Biochemist: The target is 5-formyltetrahydrofolate cyclo-ligase from an unclassified Spiroplasma.

Target sequence: MFDKHLLRKSALKVRLAMVKDDKEQYDQKIINFITNNDDFQKAKIIGLFSPIRGEVNVNLLISFCFNNDKIVGLPRMQDDNSLLFYQITSFDDLVIDNNYNILQPNLQCKMLMTSEINICFLPFLAYDSSGARVGYGKGYYDRTLVDFKNPIIGIGYSWQKTIEEITVDKNDILMHQVITEIGIEKF

Starting minibinder: MLTERQALRRFAPLVRAAARLGSDLLDSVLEDFFEFMRREAGPPSFDYRRRRSREELLAAVRRV

This is the structural model for those sequences.
Amino acid sequence: MFDKHLLRKSALKVRLAMVKDDKEQYDQKIINFITNNDDFQKAKIIGLFSPIRGEVNVNLLISFCFNNDKIVGLPRMQDDNSLLFYQITSFDDLVIDNNYNILQPNLQCKMLMTSEINICFLPFLAYDSSGARVGYGKGYYDRTLVDFKNPIIGIGYSWQKTIEEITVDKNDILMHQVITEIGIEKF
Amino acid sequence: MLTERQALRRFAPLVRAAARLGSDLLDSVLEDFFEFMRREAGPPSFDYRRRRSREELLAAVRRV
């Protein structure tokens, strides 16, 4: 078991340094792959995220969901390092979290049970060919999705794929698919 | 404890991406990689911050 701190630090540096026009093109390709994904097309209740720190800009996908009769759940961070998903119907439902400067649903939004979510998309800093990922290190998704029975799909860029397998702990979730600018990988 | 090869295989895609994006970013990523190796794989067999060792490291990155 190795400390992933420096891998996270470097991956974040590279993601933040992506050329703006290239990132915009990659993000559009990724969104197109998602909207053509069978699991996404069948799903009614979609778990997404508010993108931060150079993550794939899924706000266009959120807008697509609003316009295509899909329910969008976004997470609020909890004190125990888990996530609760709340339905948003507009970007006006979002407020800024004081600690991380991340947009999250306001407290008037309807809470969604994790079991109601038909598909969950999550970000990562690195992933491998087994569907393991490196996140920011707090275990938010691992705690939240431990009993989740529906597709878990990672969203990121192809350069975030490690050649060497990521060591996972028994409590770490695995992604079922990863979608990058080059396409869809299934595990 | 990782082997040096295992450490390289974890950082190689980041090193390649950083190299395409610019030399300042590459230097910053290599600094992190050297510290990662020192902590997780034991003392590196060479000091890649030296010009010759850096060239060898970048060649190894291209091969993985």

Structural biologist: The structures and the effects of each mutation are inferred from computed predictions, not measured.

Biochemist: How do the binder mutations proline 13 to leucine and leucine 14 to tryptophan affect the favourability of binding?

Structural biologist: It is predicted to drop sharply, so the starting design remains the incumbent. In the first helix, position 13 leaves target Ile163 for Trp159 and Lys161. Position 14 keeps target Ala11 and Trp159 but trades Ser10 for Leu7 and Ala126. The added bulk may fit poorly, though either mutation could be responsible.

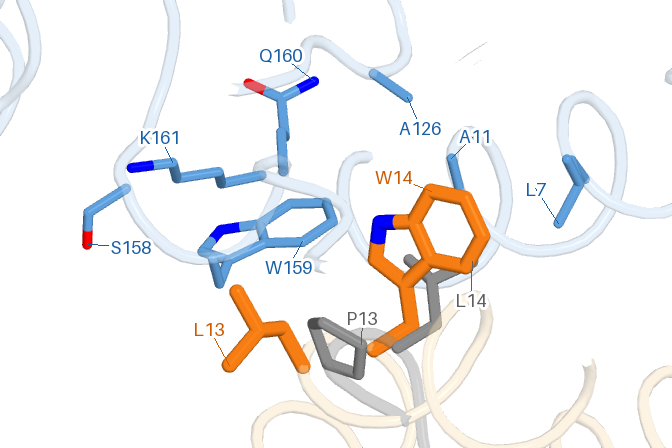
Proline 13 to leucine and leucine 14 to tryptophan, old side chains gray and new orange, with target residues including Leu7, Ala11, Trp159 and Lys161 in blue. The close-ups each come from a single predicted structure, whose polar contacts are dashed; the text follows the consensus of the predictions, so the two can differ.

Biochemist: Will the target be bound less tightly after leucine 2 to lysine and glutamate 40 to proline?

Structural biologist: Yes, far less tightly, as modelled. Binder Lys2 gains a salt bridge with target Asp3, but Pro40 loses the glutamate's contact with target Phe2 and its hydrogen bond to the Asp3 backbone. Proline may also disturb the second helix.

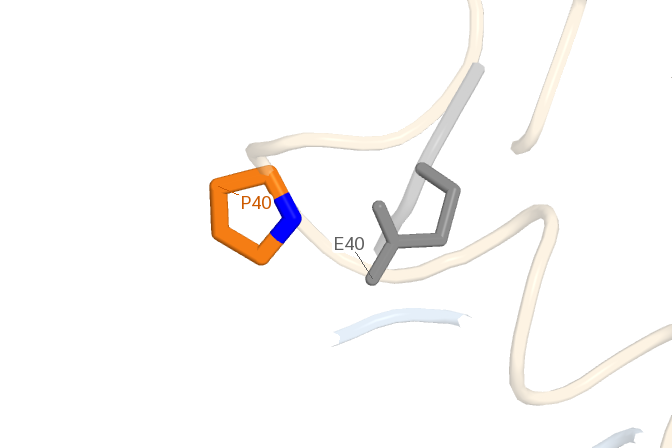
Glutamate 40 to proline, with the old binder laid onto the new pose.

Biochemist: Is glutamate 35 to asparagine, with phenylalanine 36 to tyrosine, harmful or helpful?

Structural biologist: Very harmful, the prediction says. Position 36 shifts from target Phe2 to Asp3 while keeping Leu6. Binder Asn35 only grazes that leucine, and binder Asp32 and Arg39 lose it, suggesting a loosened second helix.

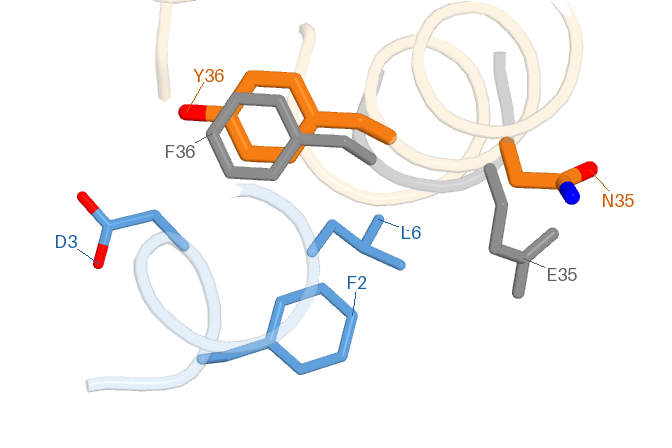
Glutamate 35 to asparagine and phenylalanine 36 to tyrosine, with target Phe2, Asp3 and Leu6.

Biochemist: What do leucine 2 to methionine and alanine 17 to glutamine do to favourability?

Structural biologist: It goes up in the prediction, giving a new incumbent. Binder Met2 rests against target Phe2, which leucine only brushes. Binder Gln17 keeps target Trp159 and adds Val14, while binder Arg9 gains a backbone hydrogen bond with target Glu164. Longer reach may help at either mutated position.

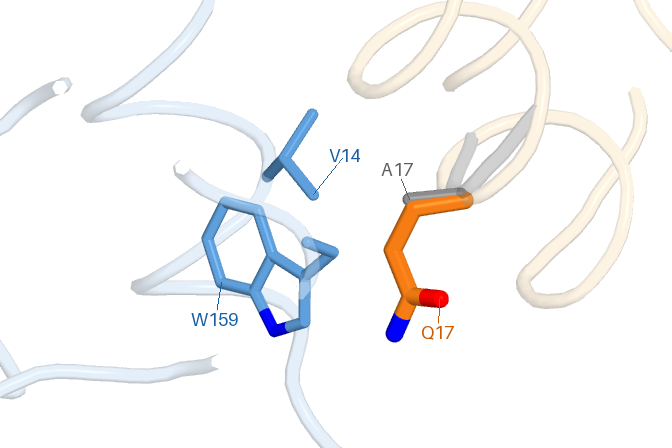
Alanine 17 to glutamine, with target Val14 and Trp159.

Biochemist: Does valine 15 to isoleucine loosen binding?

Structural biologist: No, predicted binding is about equally tight, and valine stays. Neither side chain makes lasting contact with the target from this first-helix position.

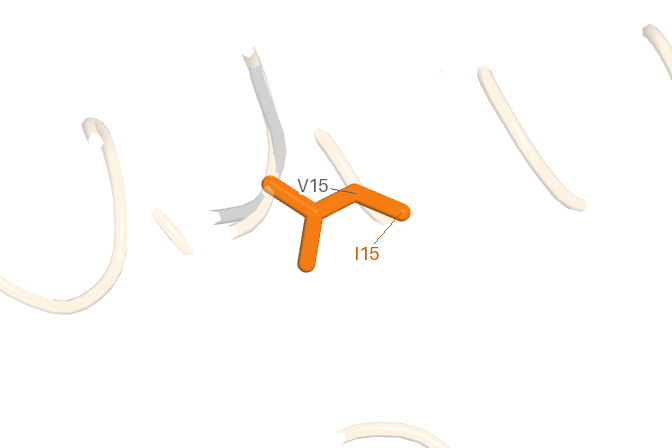
Valine 15 to isoleucine on the binder.

Biochemist: Does arginine 10 to isoleucine hurt or help?

Structural biologist: It is predicted to help, and joins the incumbent. Binder Ile10 gives up a hydrogen bond to the target Glu165 backbone, but keeps Phe2 and Glu164 and adds Leu7. A hydrophobic side chain plausibly suits that phenylalanine and leucine better. Hydrogen bonds also appear from binder Gln6 to target Glu164, and from binder Arg9 to the target Ile163 backbone.

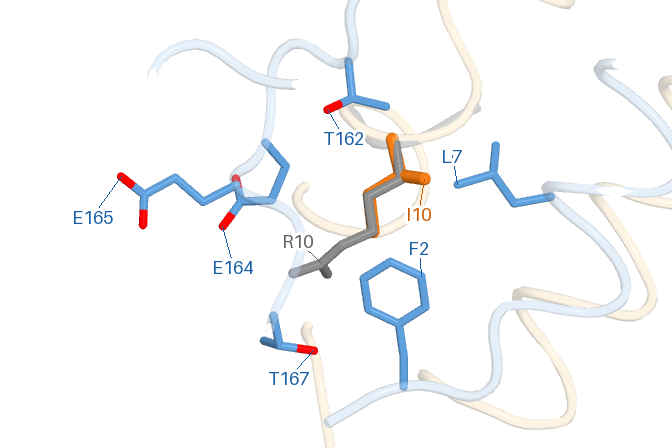
Arginine 10 to isoleucine, with target residues including Phe2, Leu7, Glu164 and Glu165.

Biochemist: How does favourability respond to serine 28 to aspartate?

Structural biologist: It is essentially unaffected in the model, so serine stays. This second-helix serine hydrogen-bonds to target Lys13. Aspartate, despite its complementary charge, hardly meets the lysine and forms no salt bridge.

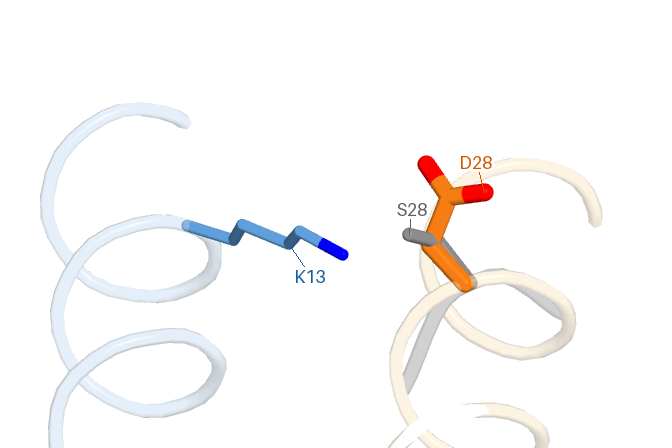
Serine 28 to aspartate, with target Lys13.

Biochemist: Will the present incumbent bind less tightly with valine 15 to isoleucine?

Structural biologist: No, about as tightly, by prediction. The extra methyl group again finds no stable partner on the target, and valine is retained.

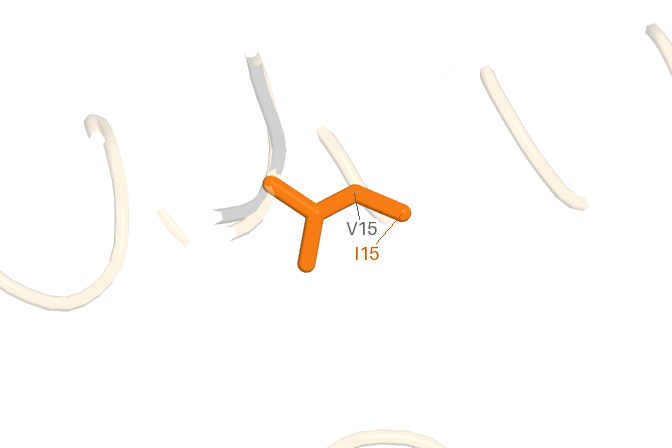
Valine 15 to isoleucine on the binder.

Biochemist: Is alanine 18 to glutamine, with phenylalanine 36 to tyrosine, harmful or helpful?

Structural biologist: Very harmful, as computed. Binder Tyr36 keeps target Phe2 and Leu6, while binder Gln18 only skims target Val14 and Ala17. Binder Leu21 and Leu25 lose target Ala17, and the latter also loses Val14. Target Asp3 gains a salt bridge with binder Arg39 but sits near the like charge of binder Glu40. Both rounds with tyrosine fare badly, though neither isolates it.

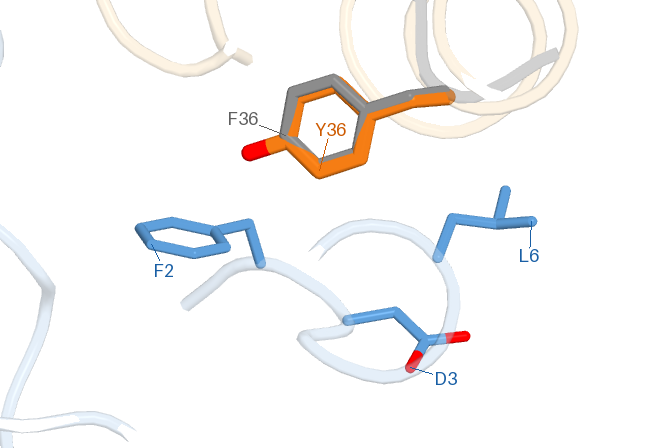
Phenylalanine 36 to tyrosine, with target Phe2, Asp3 and Leu6.

Biochemist: How is favourability affected by methionine 37 to threonine?

Structural biologist: It is predicted to rise, and the incumbent takes Thr37. Neither residue at this second-helix position touches the target consistently, so the contacts do not explain the gain.

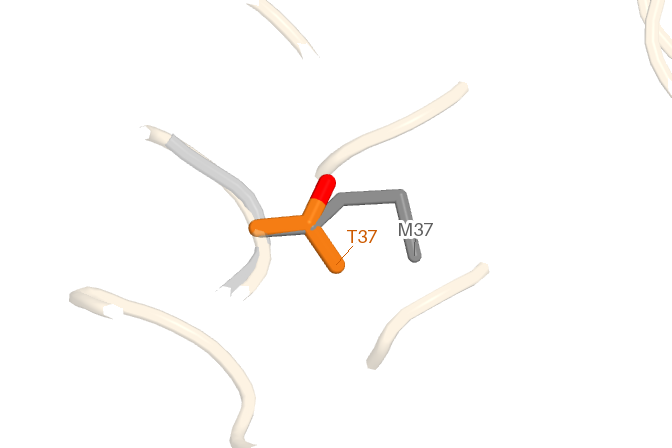
Methionine 37 to threonine on the binder.

Biochemist: Is the target held less tightly after glutamine 17 to alanine and proline 44 to alanine?

Structural biologist: Yes, less tightly, the model suggests, so both are dropped. Binder Ala17 keeps target Trp159 but loses Val14, and loop position 44 has no regular contact either way. That fits a benefit from glutamine's reach, although an effect on the loop remains possible.

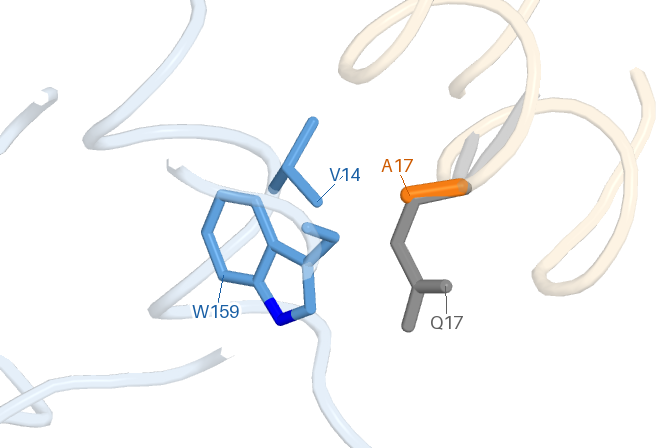
Glutamine 17 to alanine, with target Val14 and Trp159.

Biochemist: Does proline 13 to histidine help or harm?

Structural biologist: It does great harm to predicted binding. Binder His13 exchanges contact with target Ile163 for hydrogen bonds to the backbone of Trp159 and Lys161. Binder Arg9 loses its packing and backbone pairing with target Ile163, and binder Gln6 its hydrogen bond to target Glu164. The larger ring may pry the helix from this target loop.

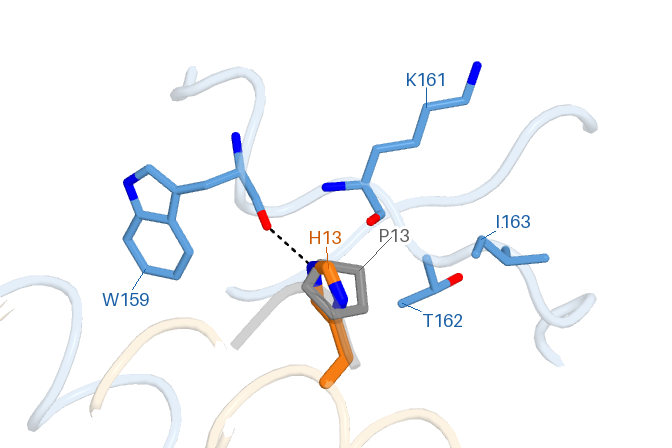
Proline 13 to histidine, with target Trp159, Lys161, Thr162 and Ile163.

Biochemist: What happens to favourability with leucine 25 to isoleucine and aspartate 32 to isoleucine?

Structural biologist: It is predicted to hold about level, so the incumbent stands. Binder Ile25 keeps target Ala17 but loses Lys13 and Val14. Binder Ile32 forfeits salt bridges with target Lys9 and Lys13 and a hydrogen bond to Ser10, yet lies against all three and Leu6. Nonpolar packing, including a new contact between binder Leu21 and target Val14, may compensate.

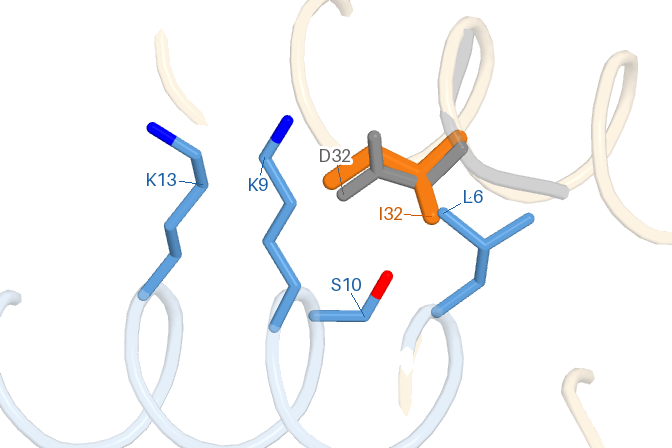
Aspartate 32 to isoleucine, with target Leu6, Lys9, Ser10 and Lys13.

Biochemist: Will binding be less tight after phenylalanine 36 to valine?

Structural biologist: Yes, it is expected to weaken, so phenylalanine stays. Valine still touches target Phe2 and Leu6, but binder Phe11 and Arg39 lose that leucine, and binder Asp32 stops packing against target Lys9. The aromatic ring probably fills this patch better and supports its neighbours.

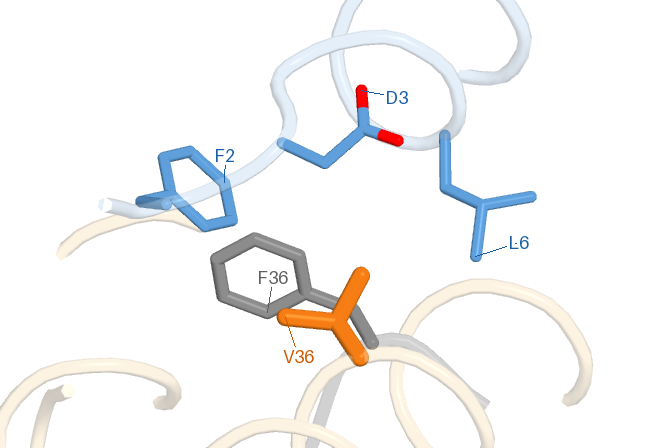
Phenylalanine 36 to valine, with target Phe2, Asp3 and Leu6.

Biochemist: Is proline 13 to serine harmful or helpful?

Structural biologist: Neither, going by the prediction, and proline stays. Serine leaves target Ile163, touches Trp159 and hydrogen-bonds to the Lys161 backbone. Unlike histidine, it preserves the contacts of binder Gln6 and Arg9, suggesting that small size matters here.

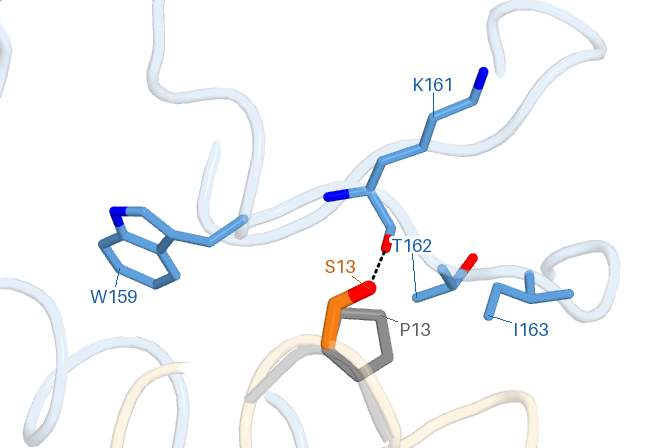
Proline 13 to serine, with target Trp159, Lys161, Thr162 and Ile163.

Biochemist: How does leucine 21 to methionine affect favourability?

Structural biologist: It is about unchanged, as modelled, so leucine stays. Methionine extends from target Ala17 to Val14 and Met18 as well, but binder Val29 loses target Ser10, perhaps offsetting the gain.

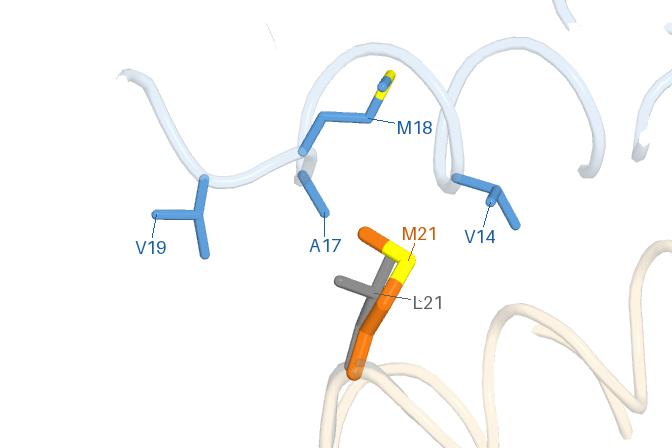
Leucine 21 to methionine, with target Val14, Ala17, Met18 and Val19.

Biochemist: Which design is best overall?

Structural biologist: The incumbent carrying Met2, Ile10, Gln17 and Thr37, which is predicted to bind far better than the starting design.

Its sequence: MMTERQALRIFAPLVRQAARLGSDLLDSVLEDFFEFTRREAGPPSFDYRRRRSREELLAAVRRV

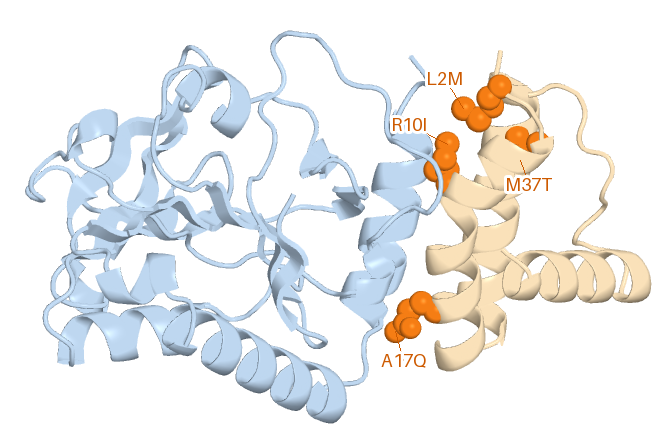
The final complex, target pale blue and binder pale orange, with side chains that differ from the start as orange spheres.

Biochemist: What does this target want from a binder?

Structural biologist: The predictions favour hydrophobic cover for target Phe2, Leu6 and Leu7, supplied by binder Met2, Ile10, Phe11 and Phe36, with isolated evidence for Ile10 and Phe36. Binder Leu14 and the long Gln17 span target Val14 and Trp159, while binder Leu21 and Leu25 meet target Ala17. Polar binder Gln6 and Arg9 hydrogen-bond to the target loop at Ile163 and Glu164, apparently needing a small neighbour at position 13. Binder Asp32 pairs with target lysines, though those salt bridges seem replaceable, and Thr37 is favoured without a clear contact.

The predictions argue against histidine at binder position 13 and valine at 36. On evidence from paired mutations only, they also disfavour tyrosine at 36, added bulk at 13 and 14, and lysine at 2 with proline at 40.